Researcher: The target is a coenzyme F420-dependent NADP oxidoreductase from Pseudomonadota, with this sequence: MKIGILGTGNMGRVLTRKLAAAGHDVKVANSRGPQTIEAEVLETGAQAVTTEDAVKDVEVVIMTMPHPAFERIRQLIAALPEETVVIDISNYFPGRDPVNPELDSDIAESEWVRDYFGRPIAKAWNSIGMVSFETKGMPKGQPGRVALPVSADRGHDRDIAMALVDDTGFDGFDAGSLADSWRQQPGSPVYITDLTYDEMGPALALAERHRLPKRRDISAQVFAERAGEGKSPDAETVVRIARALFI

The starting design is a 67-residue minibinder: SGIIVTEEIVDEILDALRKKDDEINEESAKRYAKLLFRGMKSKDKKVREKSEKVLHLLYMYHFVIGQ

Predicted structure:
Amino acid sequence: MKIGILGTGNMGRVLTRKLAAAGHDVKVANSRGPQTIEAEVLETGAQAVTTEDAVKDVEVVIMTMPHPAFERIRQLIAALPEETVVIDISNYFPGRDPVNPELDSDIAESEWVRDYFGRPIAKAWNSIGMVSFETKGMPKGQPGRVALPVSADRGHDRDIAMALVDDTGFDGFDAGSLADSWRQQPGSPVYITDLTYDEMGPALALAERHRLPKRRDISAQVFAERAGEGKSPDAETVVRIARALFI
Amino acid sequence: SGIIVTEEIVDEILDALRKKDDEINEESAKRYAKLLFRGMKSKDKKVREKSEKVLHLLYMYHFVIGQ
Repeated sequence: MKIGILGTGNMGRVLTRKLAAAGHDVKVANSRGPQTIEAEVLETGAQAVTTEDAVKDVEVVIMTMPHPAFERIRQLIAALPEETVVIDISNYFPGRDPVNPELDSDIAESEWVRDYFGRPIAKAWNSIGMVSFETKGMPKGQPGRVALPVSADRGHDRDIAMALVDDTGFDGFDAGSLADSWRQQPGSPVYITDLTYDEMGPALALAERHRLPKRRDISAQVFAERAGEGKSPDAETVVRIARALFI
Repeated sequence: SGIIVTEEIVDEILDALRKKDDEINEESAKRYAKLLFRGMKSKDKKVREKSEKVLHLLYMYHFVIGQ
């Protein structure tokens, strides 16, 4: 497919490498221009372009920046053709992001994102830790393959996002509508817990909406305490902490 | 390198995390972590508290989540 990826943070870099390696026509952009994108990001075939060119004549746009960065792309995303599939990977973390009490009570994060851009979106890849995403990809059909939940209001958007999740080495799980997508937010049983496809449905059902904000905020402190100076915690450590706190 | 960590230096690191200019790589993230650890030992209470907060953000968003 023709895919535009916005942002070259750690998840954006890995998404770019994986989707280009899978044979997609990938354009990648950041806020500083194509000349700033490292050669490593492009080594599997993606093309570095401007933000405007990344979303031109594409079937899919993947937004990989946090909420504070959305302002830079708001009009560009809002103006995309209705048929374009727009995928958001973001998570709300108060402290980095402006405090938004609405996100802690009455609206799912993906519903807020949909309303912010004024168009349909899908939620995918928000629920996996960086090291697991880089290192645990498996071919389809292998036992123990990790599954990732995908939420969207349009069935076509959800199907496309699930297929792209599969191309990144993980099983796409149909998690339903954006209204139900709070079940995949930080603090939920499926968030960075590296569950298989068969474990995903029961775990989504165990989610308790009112517990998510506290569990999210506790986890942020625990992960910070376990990380060393300039060193990422390994995937197993992250997953064990997440399972203890969220399940 | 012997740099005295100021609120301005900590604010610049925070801006990098928030704006997601996608310039934070493994090398720069390690450099920022060293500066923030040094800031946590500052004689200035504001610098200590802000350094600790920004270090938590760096670890969570760059090292764990990757967003």

How does it sit?

Modeller: Every structure and binding effect described here is computed, not measured. The binder's third helix lies against target F93, R96 and the stretch from A220 to S232. Its tail reaches target M11 and I89, while its first helix meets target N30, R32 and R96. Each candidate is compared with the template, the best design so far.

Researcher: What happens with F37->R and Y61->T?

Modeller: This candidate is far superior by the score and becomes the template. In helix 3, binder Y61 rests on target R96, whereas the smaller threonine touches both R96 and F93. In helix 2, binder F37 lies against target E229, and the arginine only grazes E229 and A224. Removing a bulky ring may let the binder settle better, but neither mutation can be credited alone.

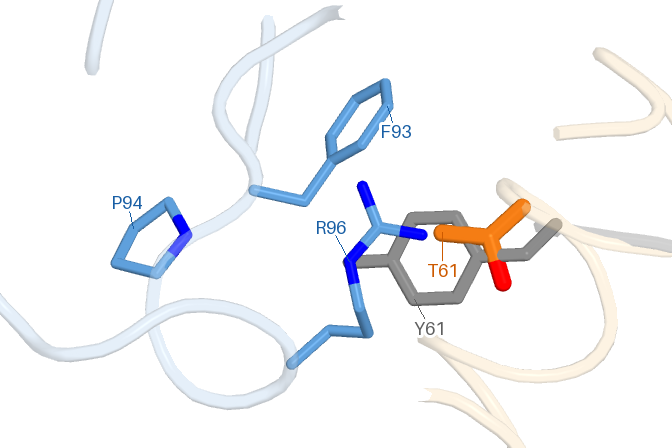
Y61->T beside target F93 and R96, with the old side chain gray, the new one orange and target residues blue. Only one of the repeated predictions is pictured each time, with dashes for its possible hydrogen bonds; the text goes by what most predictions agree on, which may be fewer bonds.

Researcher: And H56->M with I65->Y?

Modeller: By the score it is far inferior, so the template stays. Methionine keeps the histidine's contacts with target A220 and Q221 and adds A224. Binder I65 sits against target Y191 and I192, but tyrosine lies instead by M11 and N126, hydrogen bonding to the backbone of I89 and W125. That relocation suggests the ring does not fit where isoleucine does.

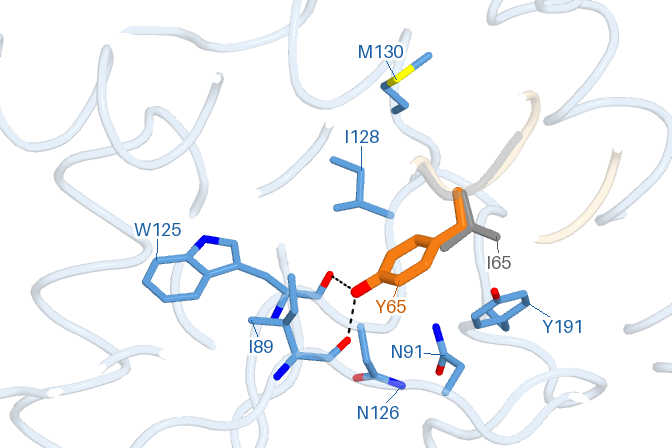
I65->Y with target I89, W125, N126 and Y191.

Researcher: How do E23->W, F63->S and G66->M fare?

Modeller: They are far inferior by the score. In the template, binder E23 touches target R32, binder F63 covers the target's G230 to S232 loop, and binder G66 makes a backbone hydrogen bond with target M11. The candidate cannot be placed reliably, so its contacts are unknown. Losing the ring or crowding the glycine's position could be responsible.

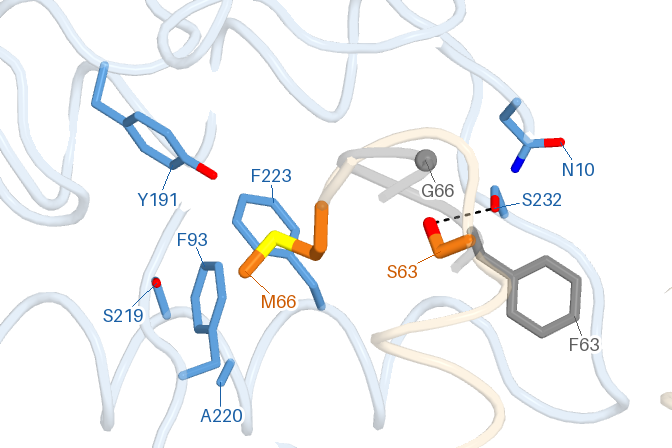
F63->S and G66->M with target N10, F223 and S232.

Researcher: What about H56->Q and Y59->K?

Modeller: The score puts this pair as far inferior. Binder Y59 lies on target A224 and A227 and hydrogen bonds to the G230 backbone; lysine keeps the packing without that bond. Glutamine at binder position 56 leaves target A220 and Q221 for A224. Binder F63 also loses its packing against target S232, so the fit along this helix and loop may loosen.

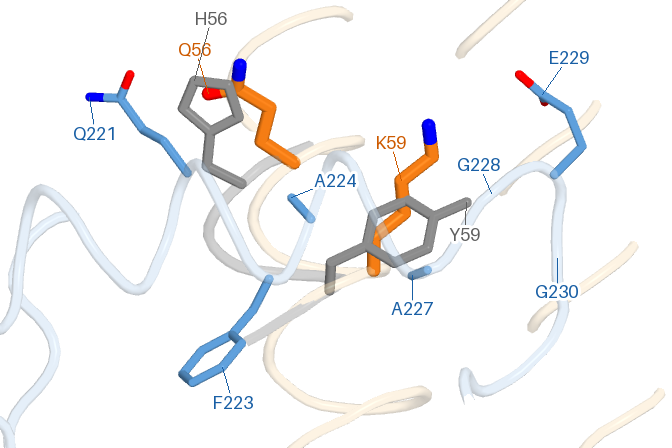
Y59->K and H56->Q with target Q221, A224, A227 and G230.

Researcher: What do L14->M and E23->K do?

Modeller: They make a candidate that is inferior by the score. Both are in helix 1. Methionine settles against target G95 and R96, which leucine only brushes. Binder E23 touches target R32, whereas lysine finds no lasting partner. A positive charge near that arginine is plausibly unwelcome, though the two effects are not separated.

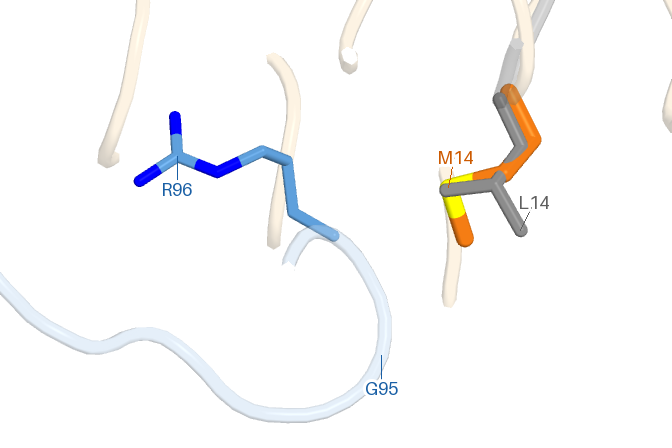
L14->M beside target G95 and R96.

Researcher: And F63->Y with Q67->I?

Modeller: The result is about level by the score, and the template is retained. Tyrosine covers the same target loop as phenylalanine, though the backbone hydrogen bond to S232 goes. At the binder's tip, Q67 hydrogen bonds with target I89, N91 and R96; isoleucine instead nestles against target T64, M65, I89 and S90. Added packing may offset the lost polar contacts.

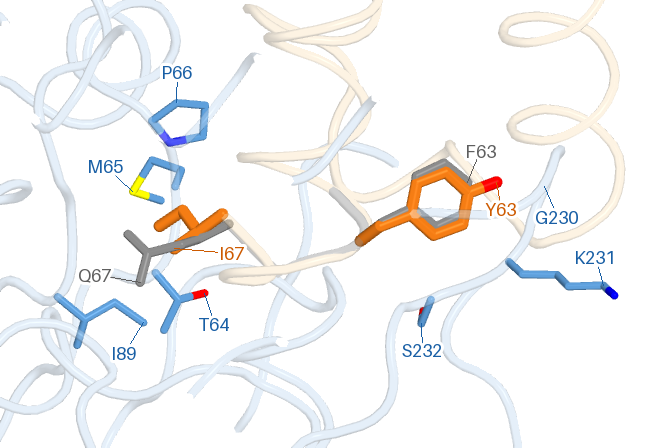
Q67->I and F63->Y with target T64, M65, I89 and G230 to S232.

Researcher: How does the combination E23->W, H62->T and F63->E compare?

Modeller: It is far inferior by the score. Glutamate at binder position 63 hydrogen bonds to target S232 but gives up the ring's contact with G230 and K231. Threonine preserves the histidine's backbone bond to target N10. Tryptophan leaves target R32 for T8 and N10, and neighbouring binder D22 loses its bonds to target S31 and R32. Both the uncovered loop and the rearranged helix 1 contacts may contribute.

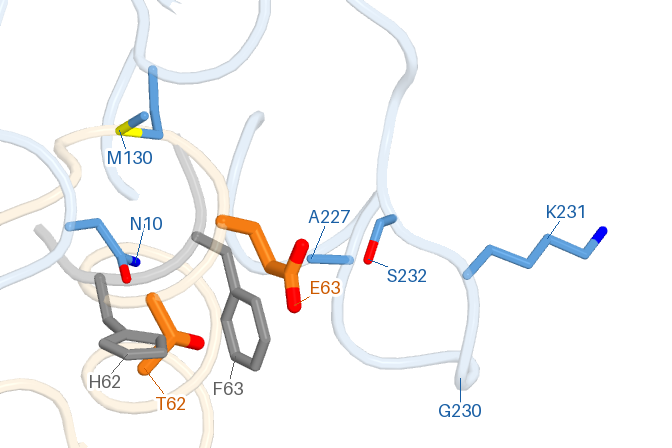
F63->E and H62->T with target N10, G230, K231 and S232.

Researcher: What comes of K19->E and D22->N?

Modeller: The score is essentially unchanged, and so the template stays. Binder K19 skims target P68, while glutamate rests on P66. Binder D22 touches target T8 and hydrogen bonds with S31 and R32; asparagine simply leans on R32. Binder E23 picks up contacts with target T8 and G9, which may compensate.

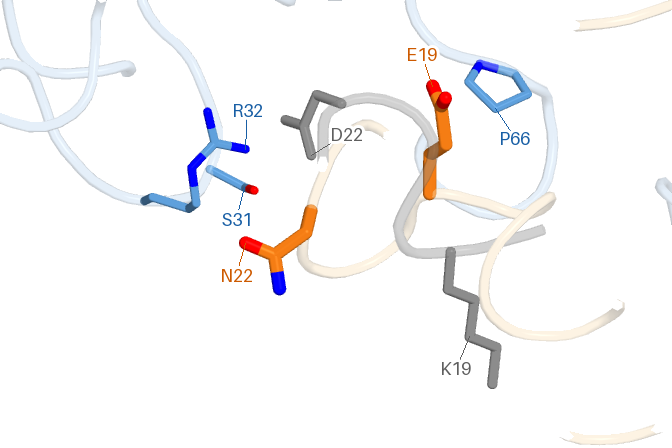
D22->N and K19->E with target S31, R32 and P66, the old binder overlaid on the new pose.

Researcher: And D21->F, L57->F and V64->T?

Modeller: Together they are inferior by the score, although both rings add contacts. Binder position 21 extends from target P66 to G7, G9, T64 and M65, and position 57 adds target F93 and P94 to G95 and R96. Binder V64 sits among target F223, P233 and V238; threonine keeps its backbone bond to M130 but loses P233. Binder I65 also parts from target Y191 and I192. A hydroxyl in this nonpolar patch may be costly, but it is not varied alone.

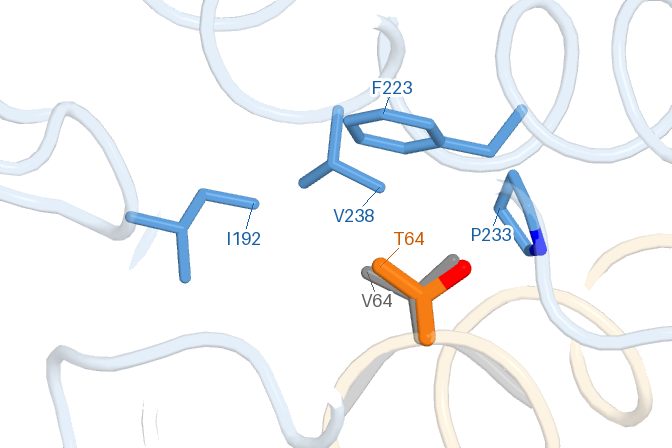
V64->T with target I192, F223, P233 and V238.

Researcher: What about R18->S, D21->W and D22->E?

Modeller: This set is superior by the score and joins R37 and T61 in the new template. Binder D21 touches only target P66, while tryptophan spreads over M65, P66 and A69. The longer glutamate at position 22 gives up a backbone bond to target R32 but hydrogen bonds to the T8 backbone and the S31 side chain, keeping the S31 backbone bond. Serine stays against target P68 and R96 without the arginine's bonds to the G95 and R96 backbone. Broader packing and longer polar reach probably outweigh those losses.

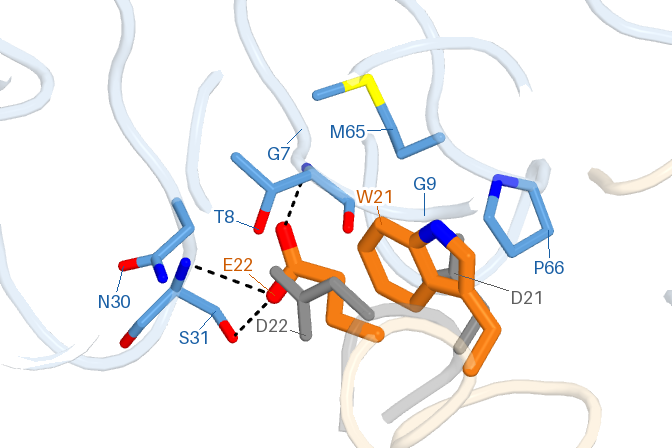
D22->E and D21->W with target T8, N30, S31, M65 and P66.

Researcher: How do L17->D, W21->L and I65->Y turn out?

Modeller: Far inferior by the score, leaving the template as it is. There, binder L17 lightly touches target P66 and R96, binder W21 covers the patch around P66, and binder I65 meets target Y191. No dependable pose emerges for the candidate, so new contacts cannot explain the result. I65->Y again accompanies a large drop, again alongside other changes.

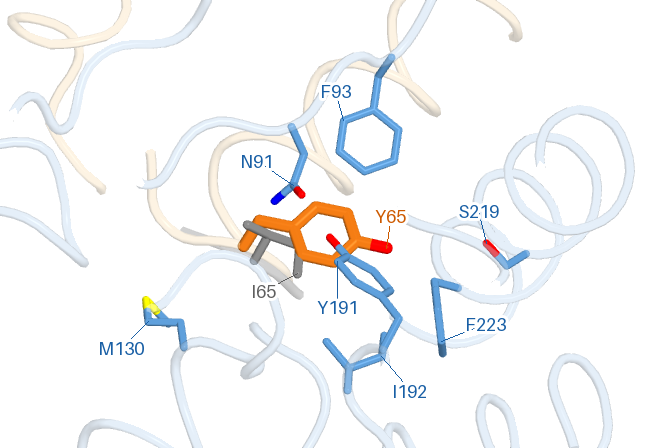
I65->Y with target F93, M130, Y191 and I192.

Researcher: And W21->L with E22->G?

Modeller: By the score, that is far inferior. Leucine touches target P66 and R96 but loses the tryptophan's M65 and A69 contacts. Glycine makes a backbone bond to target G9 in place of the glutamate's bonds to T8 and S31. Binder E23 gains a salt bridge with target R32, which apparently cannot make up for trimming both side chains.

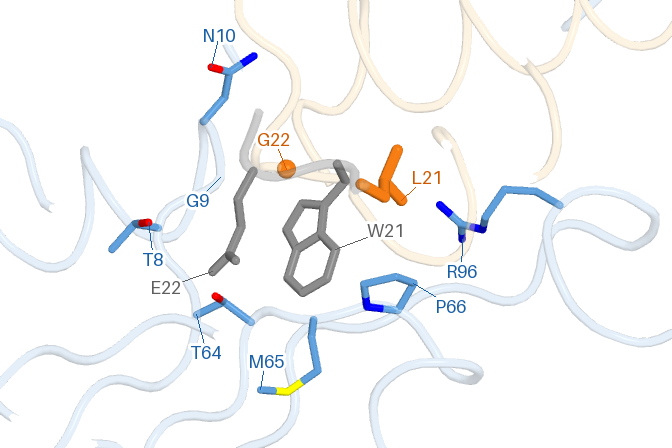
E22->G and W21->L with target T8, G9, M65, P66 and R96.

Researcher: What is the effect of E22->D and E23->P?

Modeller: The candidate is inferior by the score. Aspartate still hydrogen bonds to target S31 and forms a salt bridge with R32, but lacks the glutamate's bonds to the T8 and S31 backbone. Position 23 moves from target R32 to G9, and binder W21 slides off target P66 toward N30 and S31. The shorter acid or proline's constrained backbone may displace this end of helix 1.

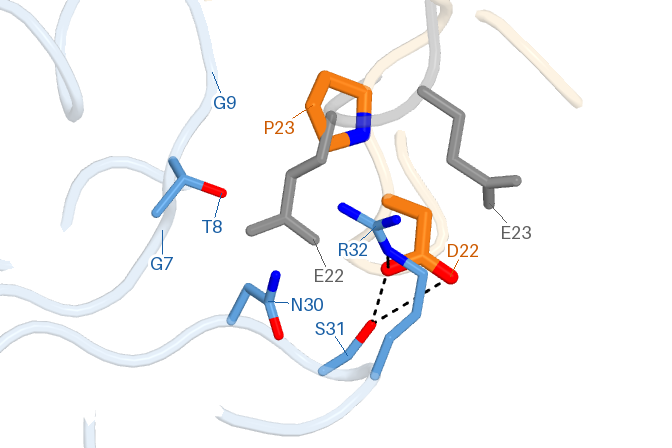
E22->D and E23->P with target T8, G9, S31 and R32.

Researcher: What about L17->I, W21->L and T61->V?

Modeller: These come out far inferior by the score. Isoleucine, like binder L17, hardly reaches target P66 and R96. Leucine at 21 keeps target M65 but exchanges P66 and A69 for N30 and S31, while binder E22 loses target T8. Valine at 61 retains target R96 without the threonine's F93 contact. Either of those positions could account for the drop.

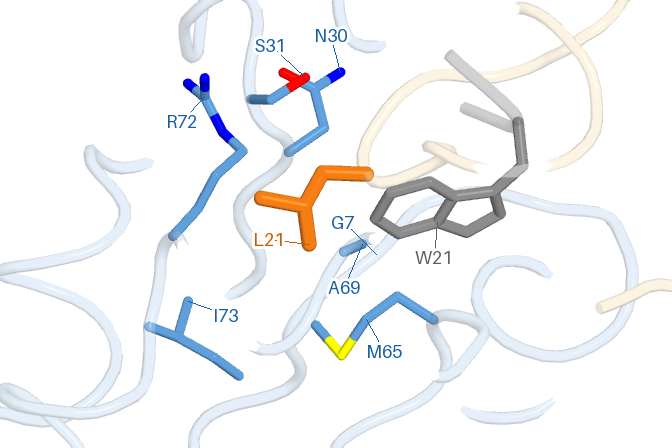
W21->L with target N30, S31, M65 and A69, the old binder overlaid on the new pose.

Researcher: And K19->R, E22->V and Q67->E?

Modeller: The score marks this candidate as far inferior. Binder K19 has no stable contact, and arginine only grazes target A69. Valine cannot make the glutamate's side-chain hydrogen bonds and scarcely meets target S31. Glutamate at 67 bonds to target N91 and forms a salt bridge with R96, but loses the glutamine's M11 and I89 contacts. Binder W21 also leaves target P66, so the cost may be spread over helix 1 and the tail.

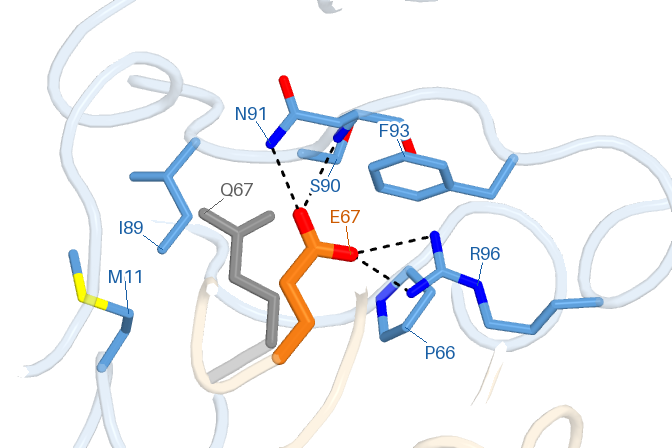
Q67->E with target M11, I89, N91 and R96.

Researcher: Which design is best overall?

Modeller: The one carrying R18->S, D21->W, D22->E, F37->R and Y61->T. It is far superior to the start by the score, and its interface is predicted with confidence: SGIIVTEEIVDEILDALSKKWEEINEESAKRYAKLLRRGMKSKDKKVREKSEKVLHLLYMTHFVIGQ

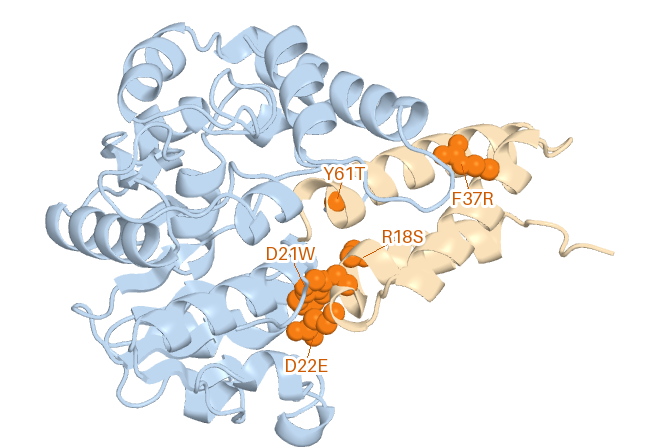
The final complex, with the target pale blue, the binder pale orange and side chains that differ from the start as orange spheres.

Researcher: So what does this target want from a binder?

Modeller: The predictions favor a mostly nonpolar third helix: binder M60 against target F93 and F223, V64 against target F223 and V238, and I65 against target Y191. They favor rings at binder positions 59 and 63 along the target's A224 to S232 stretch, with phenylalanine or tyrosine apparently acceptable at 63, and a small threonine at 61 beside target F93 and R96. In the tail, G66 bonds to the backbone of target M11, while position 67 seems to tolerate glutamine or isoleucine.

In helix 1, the preferred combination is a broad tryptophan at 21 over target M65, P66 and A69, with a glutamate at 22 long enough to bond with target T8 and S31.

The predictions disfavor candidates with leucine at 21, glycine or valine at 22, no ring at 59 or 63, or tyrosine at 65. A new salt bridge to target R32 or R96 does not rescue those that lose other contacts. Because the mutations come in groups, each single-position preference remains an inference.